Target, an Immunity protein 30 domain-containing protein from Bhargavaea (possibly a single domain of it): MSPARSKLIDYEKLPDIISTAELNKLFKEVLELYQQKVYKSHEFLEILFELASRQALTYEILAPEIKSEIDKELCELWNTETYDEVDANLSIVLMLGLENCFEKIKKSLDEDQMSPEIRLEIEQAIKEAGDNISDPYWGMKE

Starting minibinder, 80 residues: RRRERLAEARESFIPRIERVFRRLIRLFGGEFTEELEELRRSVISGYRAFVESRPDPRAEREYEAQLMFLLRILRRLARR

Structure prediction before any mutation:
Amino acid sequence: MSPARSKLIDYEKLPDIISTAELNKLFKEVLELYQQKVYKSHEFLEILFELASRQALTYEILAPEIKSEIDKELCELWNTETYDEVDANLSIVLMLGLENCFEKIKKSLDEDQMSPEIRLEIEQAIKEAGDNISDPYWGMKE
Amino acid sequence: RRRERLAEARESFIPRIERVFRRLIRLFGGEFTEELEELRRSVISGYRAFVESRPDPRAEREYEAQLMFLLRILRRLARR
Repeated sequence: MSPARSKLIDYEKLPDIISTAELNKLFKEVLELYQQKVYKSHEFLEILFELASRQALTYEILAPEIKSEIDKELCELWNTETYDEVDANLSIVLMLGLENCFEKIKKSLDEDQMSPEIRLEIEQAIKEAGDNISDPYWGMKE
Repeated sequence: RRRERLAEARESFIPRIERVFRRLIRLFGGEFTEELEELRRSVISGYRAFVESRPDPRAEREYEAQLMFLLRILRRLARR
């Protein structure tokens, strides 16, 4: 079993409700390991999905410096070639409110060839986010 | 204060549910579309019924965690 696959299993077992402080530490760890080439891109995306789905339950925004680094990495990873990578990247973008990657995703509708299924997913994400990508909890502000 | 906008936040789960089910339908090449559409409708209906019952904040958070867990499991099953 590769180290990256072993780590994914550990993230899958995290409590569903976990503190933002602990999530900040985990996101930083995953970023560092990805930047050190420990993870392939699909492994990185799946681990980020596990963390982002837990972040979404906190109703808090990820620390700005960490959010910015993840946004940059997902921009660099974005492609419209496989459904699974689109689904993972897009889901993380929506859950964490990654503005720059979302703009790149929207542009890909005009610039890339893609399957009808991928086009549908991007179009649905645009409808879902509306003007509120930067605030993934956009009904909760007070 | 934060909970006064729960209706809008709760509707954010509907697109997540729909995305997972589109993924499942695609995985099976359309073979189980009717069954998966029925399950999707049941999950959405259950979520909306729960929200309409006006649960206290802790019960709501626990339901949201369970729903998110279900969606993660279904997504893992839909991966190739």

The site is a largely helical, acidic surface of the target that includes Glu12, Asp16, Glu46, Glu50, Asp84, Asp87, Glu121 and Glu128, along with the aromatic residues Phe49, Tyr59 and Tyr83. The binder lays two arginine-rich helices across it. All structures and effects described here come from computational prediction, not from measurement. Each variant is built on the best design so far and compared with it.

The first variant is R2F, in helix 1 of the binder, where Arg2 has no lasting contact with the target. With this substitution, predicted affinity falls. Phe2 finds no partner either, and binder Arg1 and Ala65 lose their packing against target Glu142 and Ile17. Giving up a positive charge near an acidic protein may contribute, but the contacts offer no clear explanation.

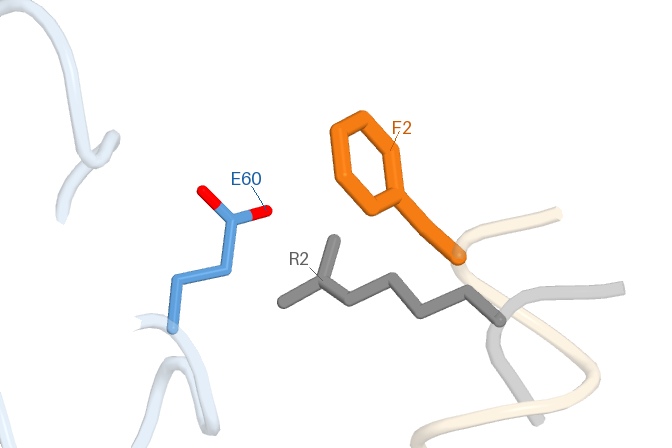
R2F and target Glu60, with the two binders superimposed, the old side chain in gray, the new one in orange and the target in blue. Dashes in these pictures mark polar contacts in a single prediction; a bond that most other predictions lack is treated as absent in the text.

The next variant combines R2Q with R76V. Binder Arg76, in helix 2, packs against target Glu12 and forms salt bridges with Glu12 and Glu50. The model indicates severely impaired binding and cannot place the binder reliably. Valine can neither reach nor neutralize the two carboxylates, which makes R76V the likelier cause, although R2Q may add to the loss.

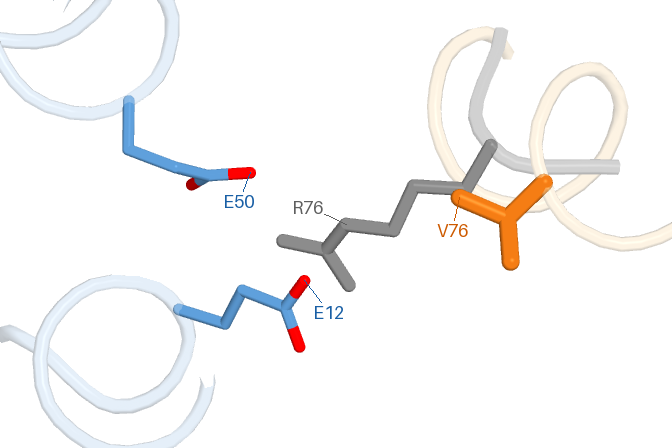
R76V with target Glu12 and Glu50, the variant superimposed on the earlier design.

R75W and R76Y put aromatic rings at adjacent positions in helix 2. Binder Arg75 pairs with target Glu46 and Asp87 and lies against Phe49, while Arg76 holds Glu12 and Glu50. Here the pair sharply lowers predicted binding, and no dependable arrangement of the complex emerges. Any packing the rings might offer apparently cannot replace charge pairing with these acidic residues.

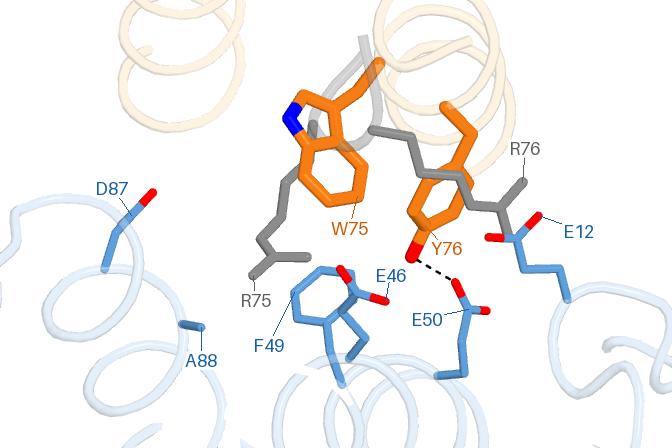
R75W and R76Y with target Glu12, Glu46, Phe49, Glu50 and Asp87.

E8A and A59R alter one position in each helix. Binder Glu8 only grazes target Trp138 and Gly139, and Ala59 makes no regular contact. The computed outcome is a more stable complex, so this becomes the best design so far and both substitutions are kept. Ala8 now packs against Trp138, Arg59 stays clear of the target, and binder Arg1 lets go of Glu142. Both substitutions make the binder more positive, which may suit the acidic site, but their contributions cannot be separated.

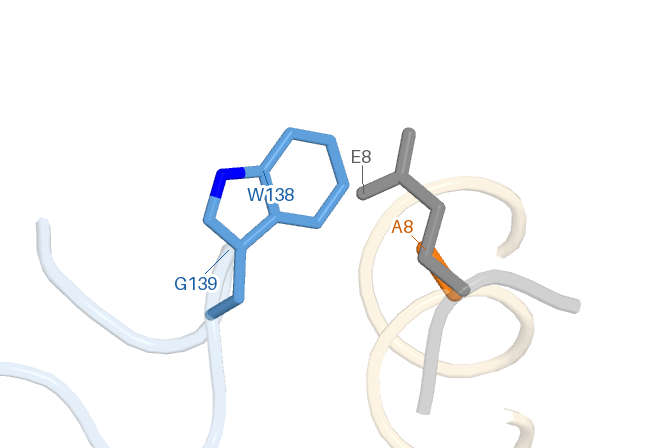
E8A with target Trp138 and Gly139.

R23Q is paired with R76W. Binder Arg23, in helix 1, rests on target Tyr83 and forms salt bridges with Asp84 and Asp87; Arg76 still engages Glu12 and Glu50. Should the binder carry both substitutions, its affinity is expected to drop steeply. The model gives no trustworthy structure, plausibly because each helix loses a charged anchor.

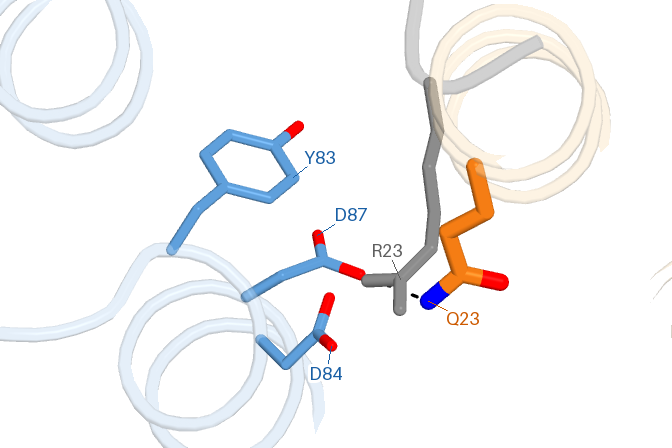
R23Q with target Tyr83, Asp84 and Asp87.

S12Q lengthens a helix 1 side chain that has no persistent target contact. Modelled binding is essentially unaltered, and Ser12 is retained. Gln12 just brushes target Pro136 and Tyr137, probably too lightly to matter. The hydrogen bond from binder Arg61 to the backbone of target Leu57 also disappears, with no evident net cost.

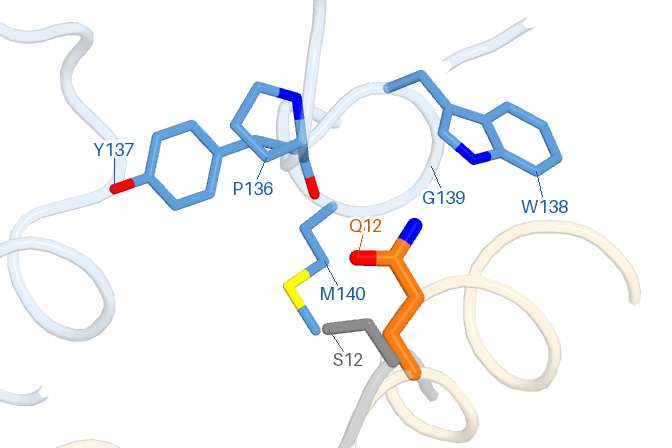
S12Q with the target segment from Pro136 to Met140.

R72K and R76Q lie one turn apart in helix 2. Binder Arg72 bridges target Asp16 and Glu50 and packs against Ser53, close to the like charge of Arg54; Arg76 shares Glu50 with it. Together the substitutions greatly reduce predicted binding and leave the binder's position uncertain. Lysine keeps a charge but lacks the broad guanidinium group that can span two carboxylates, and glutamine is neutral, so either could be responsible.

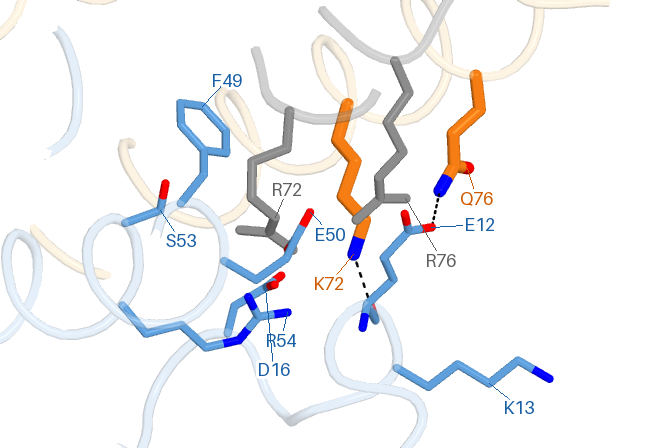
R72K and R76Q with target Glu12, Asp16, Glu50, Ser53 and Arg54.

R23T and R72I replace the binder arginines that pair with target Asp84 and Asp87 and with Asp16 and Glu50, respectively. The predicted result is a strongly destabilized complex. Thr23 hydrogen-bonds to Asp87 and Ile72 packs against Phe49, but the salt bridges at both positions are gone. Binder Arg80 picks up target Glu12, while Arg79 loses its salt bridge to Glu46 and Met68 leaves Ser53. Short, neutral side chains seem to be poor replacements, even when they find contacts of their own.

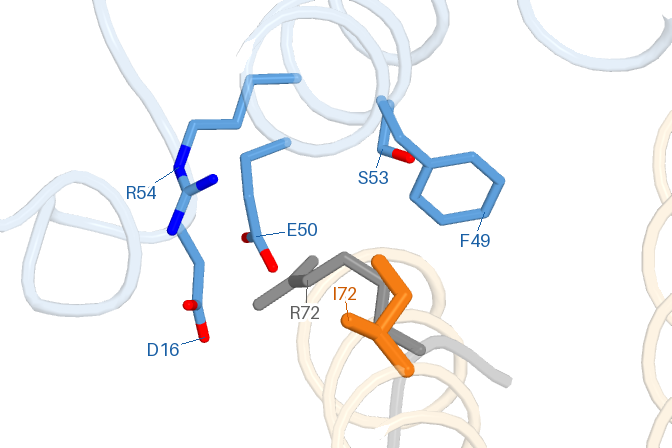
R72I with target Asp16, Phe49, Glu50, Ser53 and Arg54.

R61H changes the helix 2 residue that hydrogen-bonds to the backbone of target Leu57. In a binder carrying this substitution, affinity is predicted to decline. His61 preserves the hydrogen bond and adds packing against target Ile17, and binder Arg79 gains a contact with Asp84. These contacts do not account for the decline, which may instead reflect histidine's weaker charge or shorter reach.

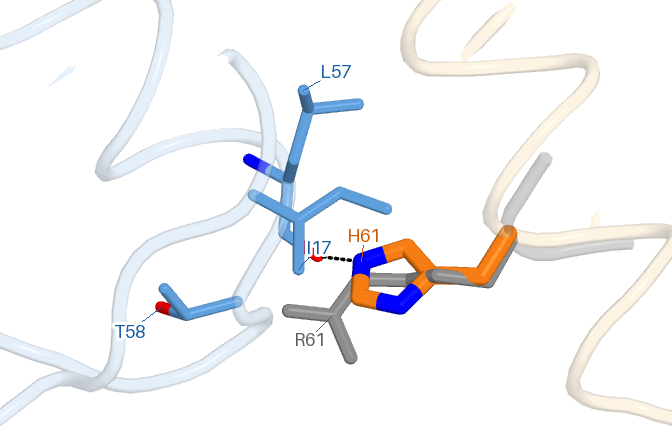
R61H with target Ile17, Leu57 and Thr58.

R19Q and F69Y are introduced together. Binder Arg19, in helix 1, forms a salt bridge with target Glu128, whereas Phe69, in helix 2, makes only glancing contact with Asp16. The prediction is heavily impaired binding, without a well-defined complex. Loss of the salt bridge is the more obvious explanation, though this variant alone cannot exclude an effect of the tyrosine.

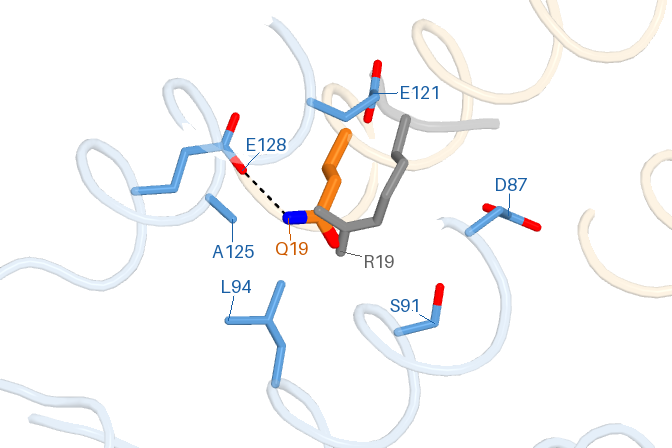
R19Q with target Asp87, Ser91, Leu94, Glu121 and Glu128.

R23K keeps a positive charge at the binder position that touches target Tyr83, Asp84 and Asp87. Here the substitution lowers computed binding. Lys23 retains only the Asp87 salt bridge, and new interactions of binder Arg26 with Glu117 and of Arg72 with Ser53 do not compensate; binder Arg76 also comes close to the positive Arg54 of the target. Charge alone thus appears insufficient at position 23, where arginine can reach both aspartates while lying against the tyrosine.

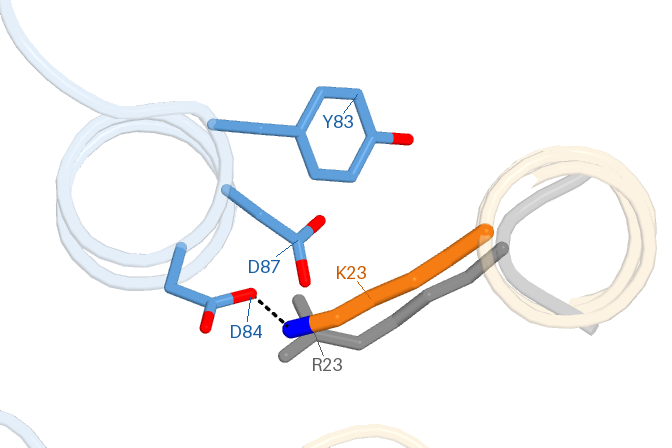
R23K with target Tyr83, Asp84 and Asp87.

R19Q is next made by itself, at the binder residue paired with target Glu128. It markedly destabilizes the modelled complex, and the binder again has no reliable placement. This substitution is therefore enough to account for the loss seen alongside F69Y. Glutamine can donate hydrogen bonds, but it probably lacks the charge and length needed here.

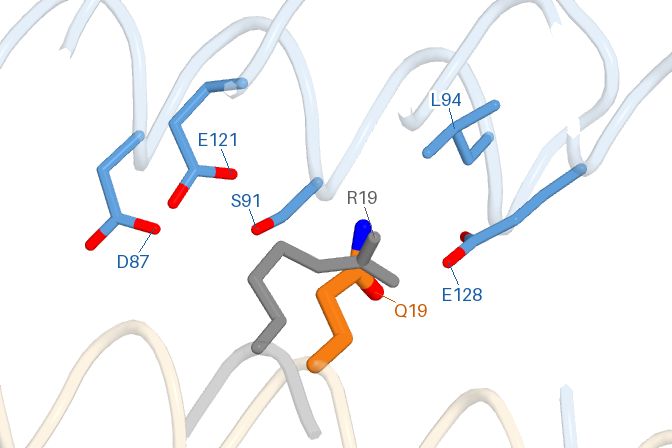
R19Q alone, with target Asp87, Ser91, Leu94, Glu121 and Glu128.

R19N puts a shorter amide in place of the same Glu128 partner. If the binder carries it, expected affinity falls a long way, and the model cannot settle on a bound structure. The agreement between the two amides suggests that polarity is no substitute for a long, positively charged side chain at position 19.

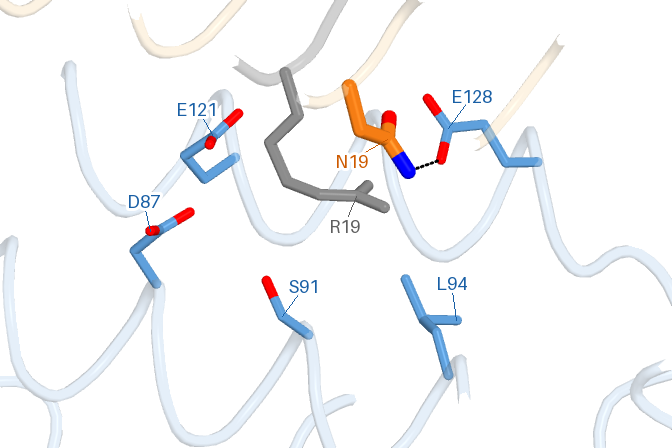
R19N with target Asp87, Ser91, Leu94, Glu121 and Glu128.

R61K and R76Y act on widely separated parts of helix 2, where binder Arg61 meets the target Leu57 backbone and Arg76 meets Glu12 and Glu50. Model output shows far weaker binding and an unresolved interface. Every variant lacking Arg76 has behaved this way, which points to that position, but each also carries a second substitution and the effect of Lys61 remains unknown.

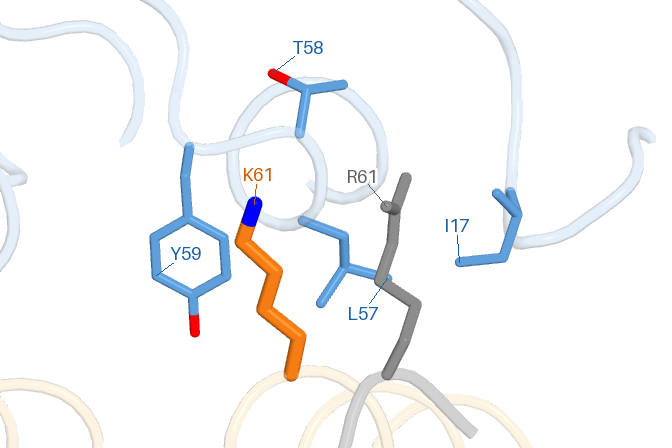
R61K with target Ile17, Leu57, Thr58 and Tyr59.

L27Q exchanges a hydrophobic side chain in helix 1 for a polar one, at a position with no sustained target contact. The substitution raises predicted binding and is carried forward in the new best design so far. Gln27 does not engage the target either, and no contacts change elsewhere. Any benefit is presumably indirect, and the interface does not reveal its source.

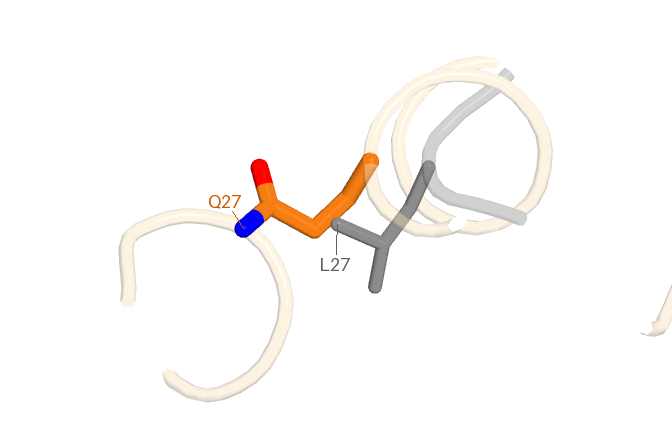
L27Q, with no target residue near enough to be drawn.

R19K is combined with R72Q. In the current design, binder Arg19 pairs with both Glu121 and Glu128 of the target, and Arg72 pairs with Asp16 and Glu50 while packing against Phe49 and Ser53. The computed effect is a large loss of stability, with no credible binding geometry. Lysine may be unable to span the two glutamates, but because Arg72 is neutralized at the same time, its adequacy at position 19 stays open.

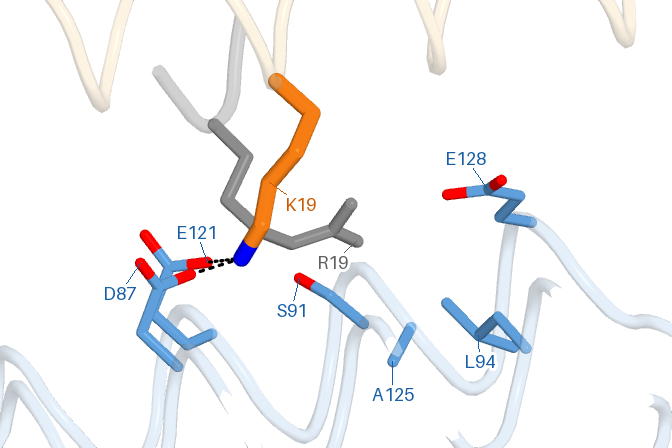
R19K with target Asp87, Leu94, Glu121, Ala125 and Glu128.

R10T and A65R again alter both helices. Binder Arg10 has no stable contact with the target, and Ala65 packs against Ile17. With both substitutions, affinity is predicted to rise, and both are kept. Thr10 stays off the interface, whereas Arg65 maintains the Ile17 contact and adds packing and a salt bridge with target Asp16. That new charge pair is the likely source of the gain, although neither substitution is tested alone.

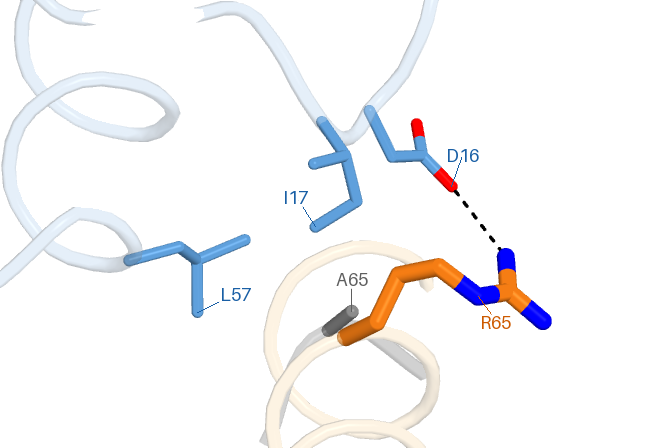
A65R with target Asp16, Ile17 and Leu57.

This variant is the best design overall. It differs from the start by E8A, R10T, L27Q, A59R and A65R, has a confidently modelled interface and is predicted to bind far better.

Final sequence: RRRERLAAATESFIPRIERVFRRLIRQFGGEFTEELEELRRSVISGYRAFVESRPDPRREREYERQLMFLLRILRRLARR

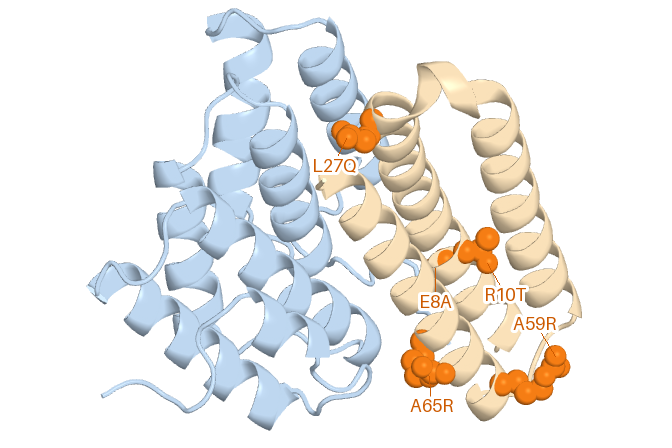
The final complex, with the target in pale blue, the binder in pale orange and the side chains that differ from the start as orange spheres.

The predictions favor a binder that presents arginines to the target's carboxylates from both helices. In helix 1, the clearest cases are Arg19, facing target Glu128, and Arg23, facing Asp84, Asp87 and Tyr83. Neutral amides at position 19 are very costly, and even lysine falls short at 23. Binder Arg22 and Arg26 extend this row to Glu121 and Glu117, but are not tested.

In helix 2, the predictions favor Arg72 against target Asp16 and Glu50, Arg75 against Glu46 and Asp87, Arg76 against Glu12 and Glu50, and Arg65 against Asp16 and Ile17, although the evidence for each comes from paired substitutions. Arginine is also preferred to histidine at position 61, beside target Tyr59, and the untested Arg79 pairs with Glu12 and Glu46. At the margins, the best-ranked design has a small Ala8 near target Gly139 and a polar Gln27 off the interface. The changes to avoid are those that trade a salt-bridging arginine for an aromatic, aliphatic or neutral polar side chain, since every variant that does so is predicted to bind much more weakly.